Engineer: Which surface does this minibinder cover? The target is PTS ascorbate transporter subunit IIB from Actinomycetota.

Target sequence: MRIVAVCGLGYGTSVILKNNIEKALRSLNVEGATVEAVGVAEARSLGILANIVVTTEELAPLLEGLTAKIVPIRHVIDIDEITKALAKALL

Starting binder, 67 residues: SRRERLFNKAEKIMEKLFKENGISEEDKKEFEDLFFDFLDDIIPEITAKEVEIKVKDYFKQWLKYKN

Analyst: It covers a helical stretch of the target, including T13, V15, I16, N19 and K23, and a loop from H75 to D78. On binder helix 2, F38 rests against target V15, I16 and N19, while D37 and D41 make polar contacts. On helix 3, Y58, Q61, W62 and Y65 meet the loop. All structures and outcomes here are computed rather than measured.

Engineer: Call the best design so far the parent. What do the binder mutations D57->L and Q61->M do?

Analyst: The candidate ranks worse. In the parent, D57 grazes target G12 and I16, and Q61 lies against target T13 and V76. Both replacements are nonpolar, but the candidate has no reliable placement, so its contacts are unknown.

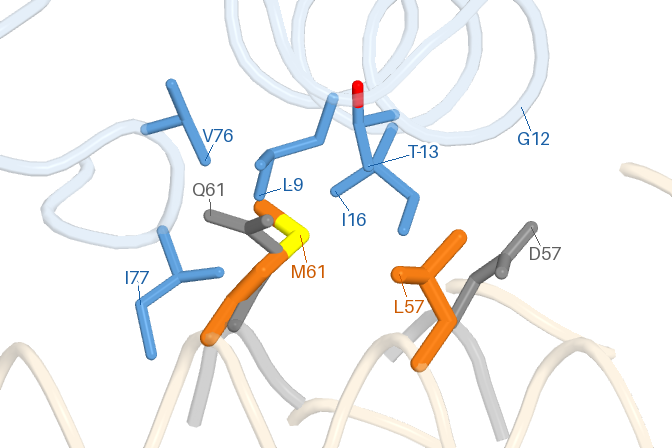
Q61->M and D57->L near target G12, T13, I16 and V76, with old side chains gray, new ones orange and target residues blue. These views use one predicted model apiece and draw its polar contacts as dashes; the description keeps to bonds found in a majority of the models.

Engineer: How about K12->R on helix 1 with E45->D on helix 2?

Analyst: Predicted binding is about the same, and the parent stays. Both mutations preserve charge, and neither position holds a steady target contact before or after.

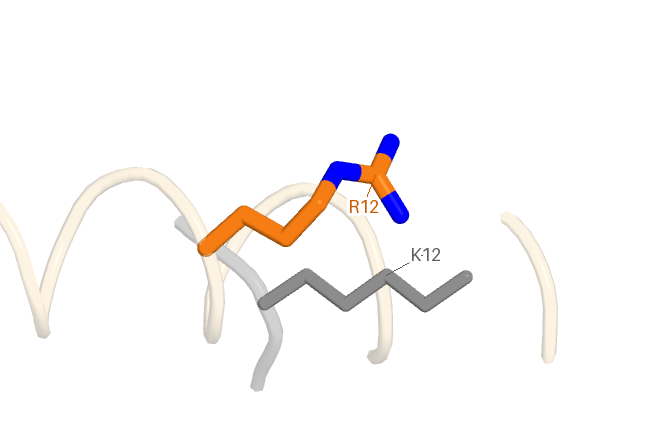
K12->R, with no target residue close enough to draw.

Engineer: And F38->L with D57->Q?

Analyst: That pair is expected to hurt. Leucine may cover target V15, I16 and N19 less fully than the phenylalanine ring. However, the modelled complex is uncertain, and position 57 loses its charge at the same time.

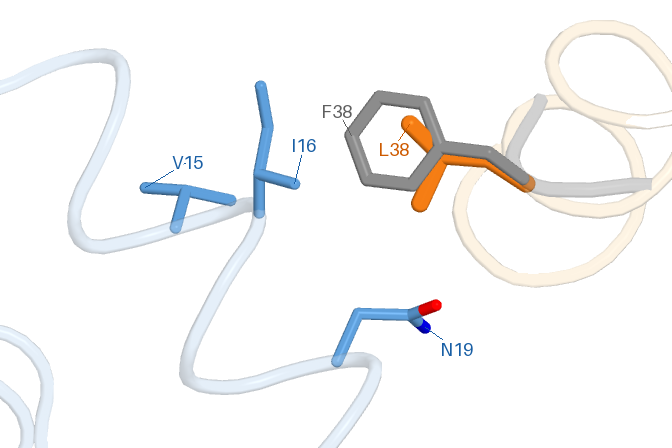
F38->L overlaid on the parent's pose, beside target V15, I16 and N19.

Engineer: What happens with K54->M and Y58->R on helix 3?

Analyst: Predicted binding is weaker. K54 only brushes target V15, whereas Y58 sits against target I16 and I77. No dependable pose emerges, but a charged arginine plausibly suits those isoleucines less than an aromatic ring does.

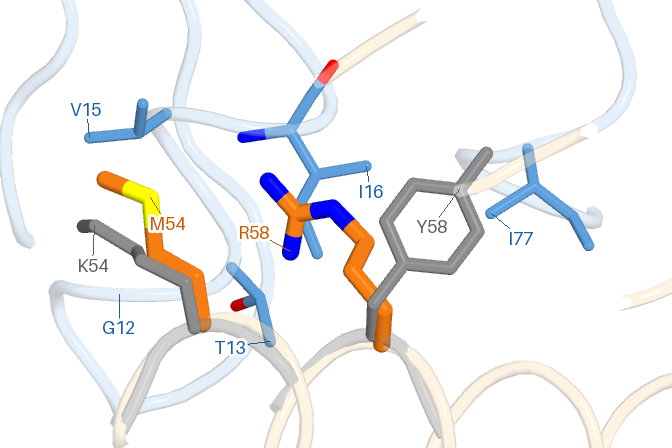
Y58->R and K54->M on the parent's pose, near target V15, I16 and I77.

Engineer: Suppose F38->R comes with Q61->L.

Analyst: This is computed to be unfavorable. It puts a charge where the ring meets target V15 and I16, and removes an amide beside target T13. Either could cost something, and the new arrangement is too uncertain to say which.

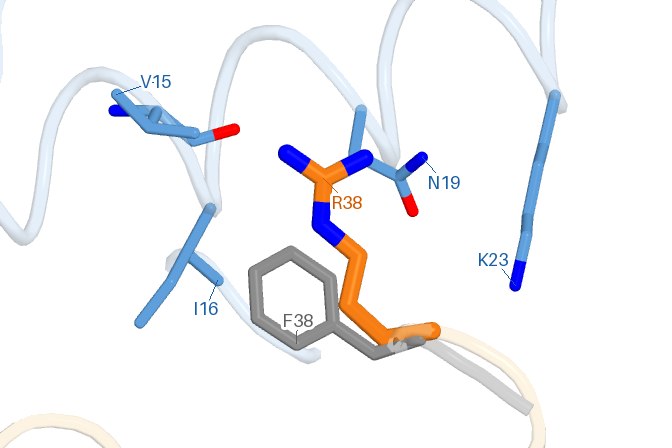
F38->R on the parent's pose, with target V15, I16, N19 and K23.

Engineer: What about D41->L and Y58->Q?

Analyst: They are predicted to be damaging. Leucine cannot make D41's hydrogen bond to target N19, and glutamine offers target I16 and I77 less nonpolar surface. These are likely costs only, since the candidate cannot be placed with confidence.

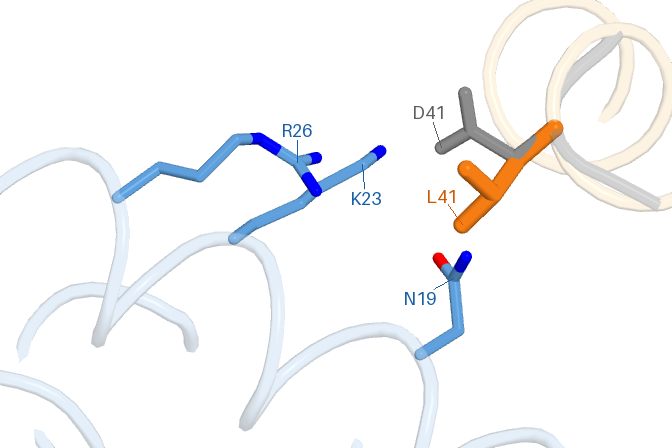
D41->L on the parent's pose, near target N19, K23 and R26.

Engineer: How do K49->D and Q61->S fare on helix 3?

Analyst: Together they rank worse. K49 has no stable target contact, while serine may be too short to reach target T13 and V76 as Q61 does. Without a trustworthy pose, the charge reversal remains a possible cause too.

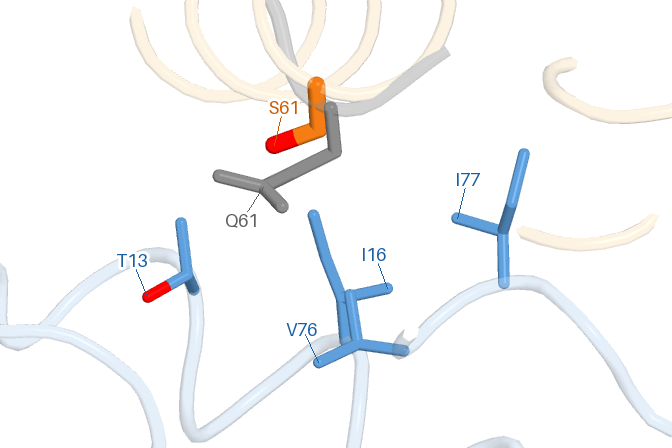
Q61->S on the parent's pose, beside target T13, I16, V76 and I77.

Engineer: Take D41->H with Y58->W.

Analyst: Weaker binding is predicted. Histidine changes the group facing target N19, and tryptophan may be too bulky beside target I16 and I77. The geometry is unresolved, so neither mutation can be singled out.

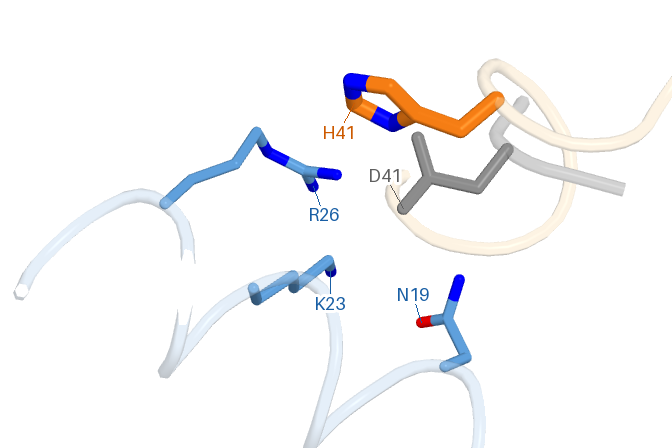
D41->H on the parent's pose, with target N19, K23 and R26.

Engineer: What do D37->E and F38->L give?

Analyst: The combination is computed to be unfavorable. D37 forms a salt bridge with target K23, and glutamate keeps the charge but lengthens its reach. No clear pose results. Both candidates carrying F38->L rank worse, which suggests the ring matters, though neither isolates it.

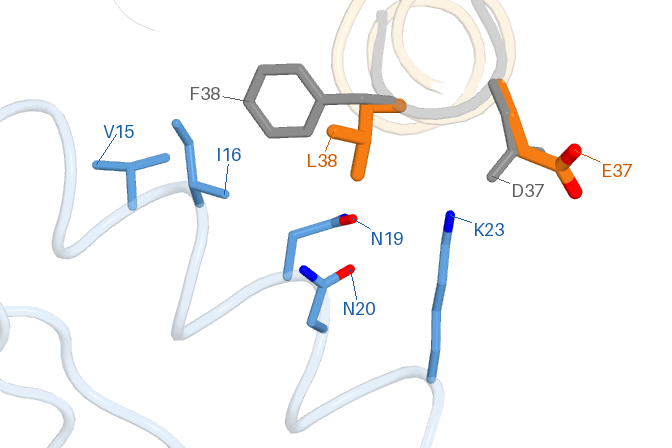
F38->L and D37->E on the parent's pose, near target V15, I16, N19 and K23.

Engineer: And F38->Y together with D57->I?

Analyst: This candidate ranks worse. Tyrosine adds a hydroxyl that may fit poorly near target V15 and I16, while isoleucine brings a branched side chain near target G12. Its placement is too doubtful to show what either does.

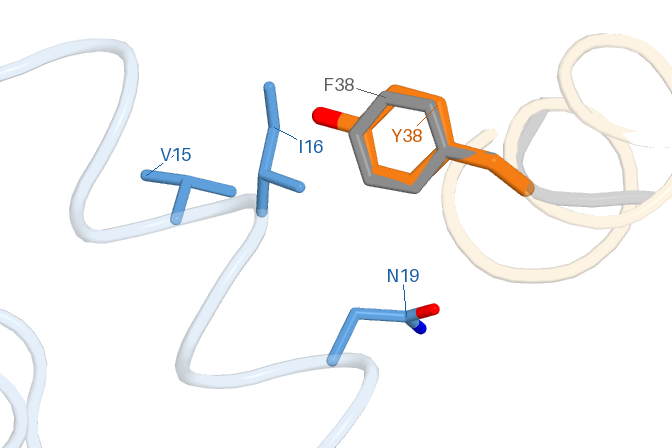
F38->Y on the parent's pose, beside target V15, I16 and N19.

Engineer: What about Y58->V and Y65->L?

Analyst: These are expected to hurt, so the starting design remains the parent. Both tyrosines touch target I77, with Y65 also lying along target H75 and D78. Smaller side chains probably cover that loop less well, although there is no reliable complex to confirm it.

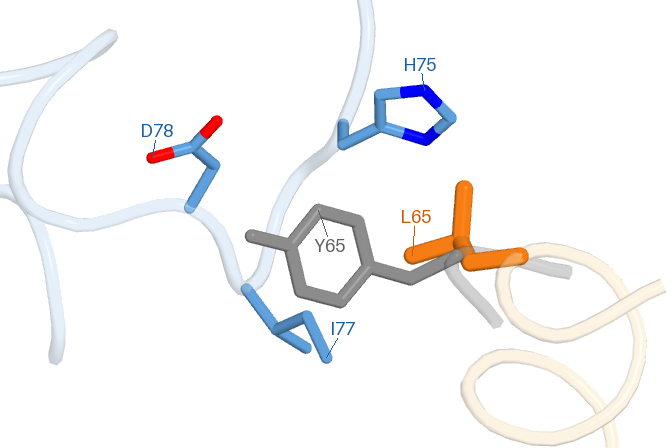
Y65->L on the parent's pose, with target H75, I77 and D78.

Engineer: How does K54->H with Q61->E compare?

Analyst: It ranks far better and becomes the parent. H54 settles against target V15, which lysine only skims. E61 keeps the contacts with target T13 and V76, and the binder's unchanged D57 now rests on target G12. The compact histidine ring may let helix 3 sit more snugly, but the gain belongs to the pair.

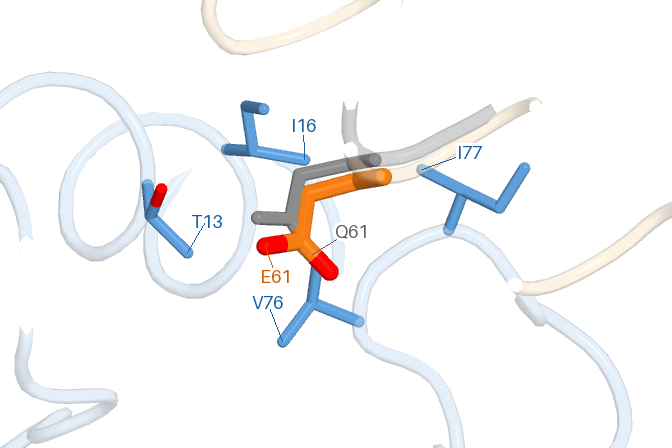
Q61->E beside target T13, I16, V76 and I77.

Engineer: From that parent, what do H54->M and D57->N do?

Analyst: They weaken predicted binding. M54 still meets target V15 and adds G12, while position 57 shifts from target G12 to T13. The contacts alone do not explain the decline.

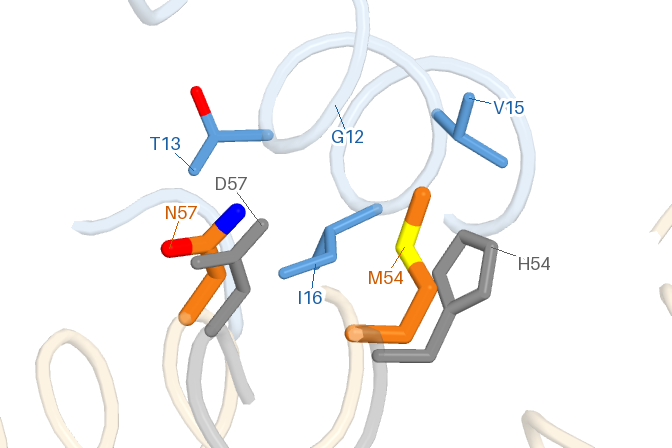
D57->N and H54->M near target G12, T13, V15 and I16.

Engineer: And D57->L with E61->Q?

Analyst: That is predicted to be damaging. L57 reaches target T13 as well as G12, but Q61 keeps only target V76 and loses T13. Glutamate may be the better partner for the threonine, or leucine may crowd the spot, since glutamine does reach it in the starting design.

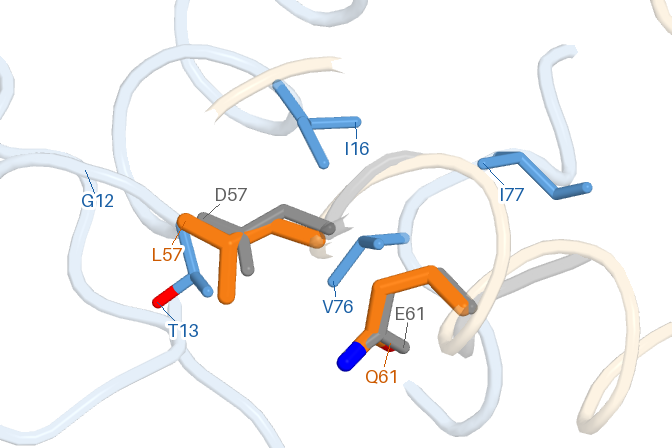
E61->Q and D57->L with target G12, T13 and V76.

Engineer: What comes of E45->K and D57->A?

Analyst: They are expected to help, and both pass into the new parent. A57 keeps the contact with target G12. Glycine has no side chain, so a small methyl group may fit against its backbone more comfortably than a carboxylate. Position 45, previously without a steady contact, now lightly touches target E22, where opposite charges could also contribute.

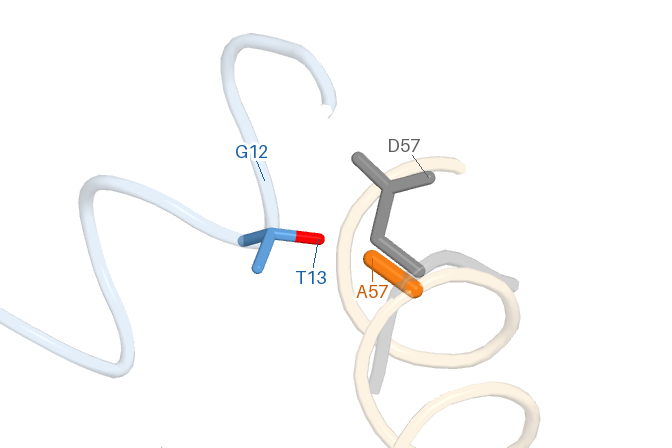
D57->A beside target G12 and T13.

Engineer: Consider K49->E with W62->F.

Analyst: Predicted binding is stronger, making this candidate the parent. F62 leans on target I77 just as tryptophan does, and position 49 has no lasting contact in either form. The smaller ring or the altered charge might help, but the contacts do not reveal why.

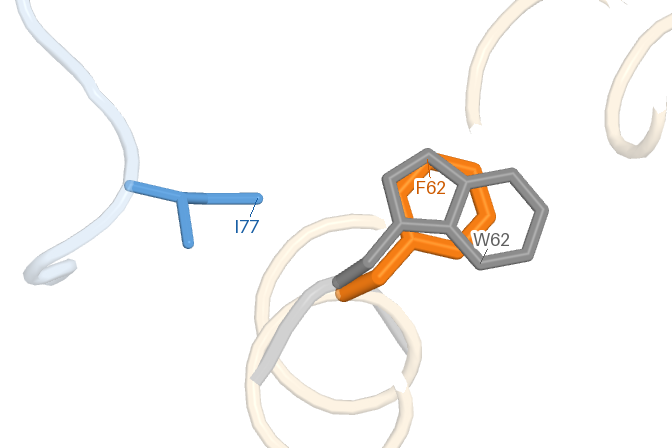
W62->F next to target I77.

Engineer: What about K12->R and K60->R?

Analyst: They are predicted to be tolerated, ranking about level with the parent, and are not kept. Position 12 still makes no steady contact. On helix 3, R60 gains a hydrogen bond to target T13 that lysine lacks, so an added bond need not improve a design.

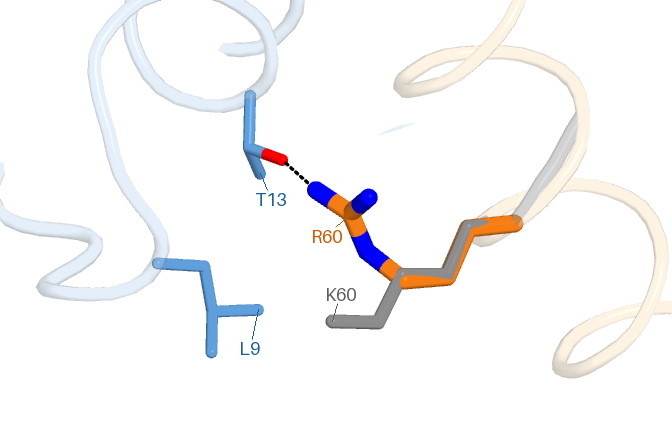
K60->R near target L9 and T13.

Engineer: And E50->Q with F62->S?

Analyst: The candidate ranks far worse, and the parent stands. On the parent's helix 3, E50 lies against target Y11 and F62 against target I77. Small, polar serine probably cannot replace the ring's hydrophobic contact, but no credible pose is found, and E50->Q may share the blame.

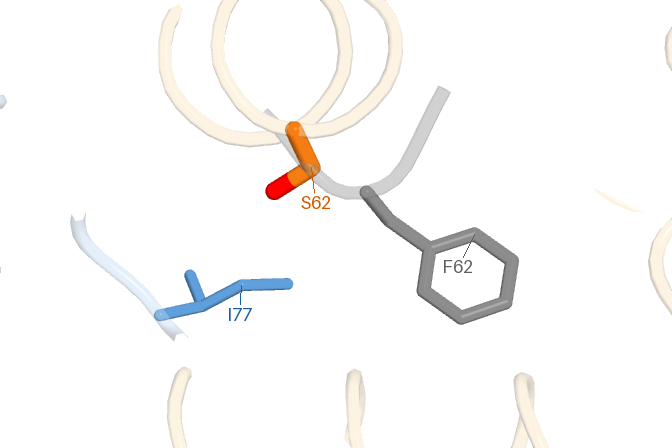
F62->S beside target I77.

Engineer: Which design is best overall?

Analyst: The one carrying E45->K, K49->E, K54->H, D57->A, Q61->E and W62->F. It ranks far better than the start, and its interface is confidently predicted.

Final binder: SRRERLFNKAEKIMEKLFKENGISEEDKKEFEDLFFDFLDDIIPKITAEEVEIHVKAYFKEFLKYKN

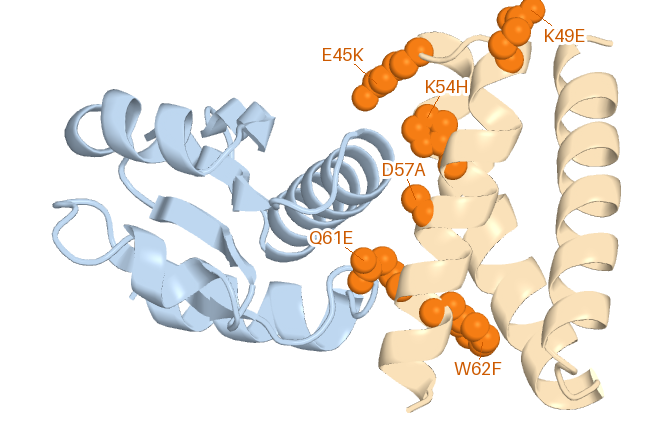
The whole final complex, with the target pale blue, the binder pale orange and side chains that differ from the start as orange spheres.

Engineer: So what does this target want from a binder?

Analyst: The predictions favor aromatic side chains over its hydrophobic patch: F38 on target V15 and I16, Y58 on target I16 and I77, F62 on target I77, and Y65 along the loop. Beside these, they favor keeping short acids at binder positions 37 and 41. Both form salt bridges with target K23 in the final model, and D41 also hydrogen bonds to target N19.

Along helix 3, the favored set is E50 against target Y11, a histidine ring at 54 against target Y11 and V15, a small alanine at 57 opposite target G12, and glutamate at 61 against target T13 and V76.

The predictions disfavor candidates that replace F38 or Y58, even with other aromatics, that put leucine or isoleucine at 57, that make 61 nonpolar or very short, or that remove the ring at 62. Every candidate pairs two mutations, so each preference at a single position remains an inference.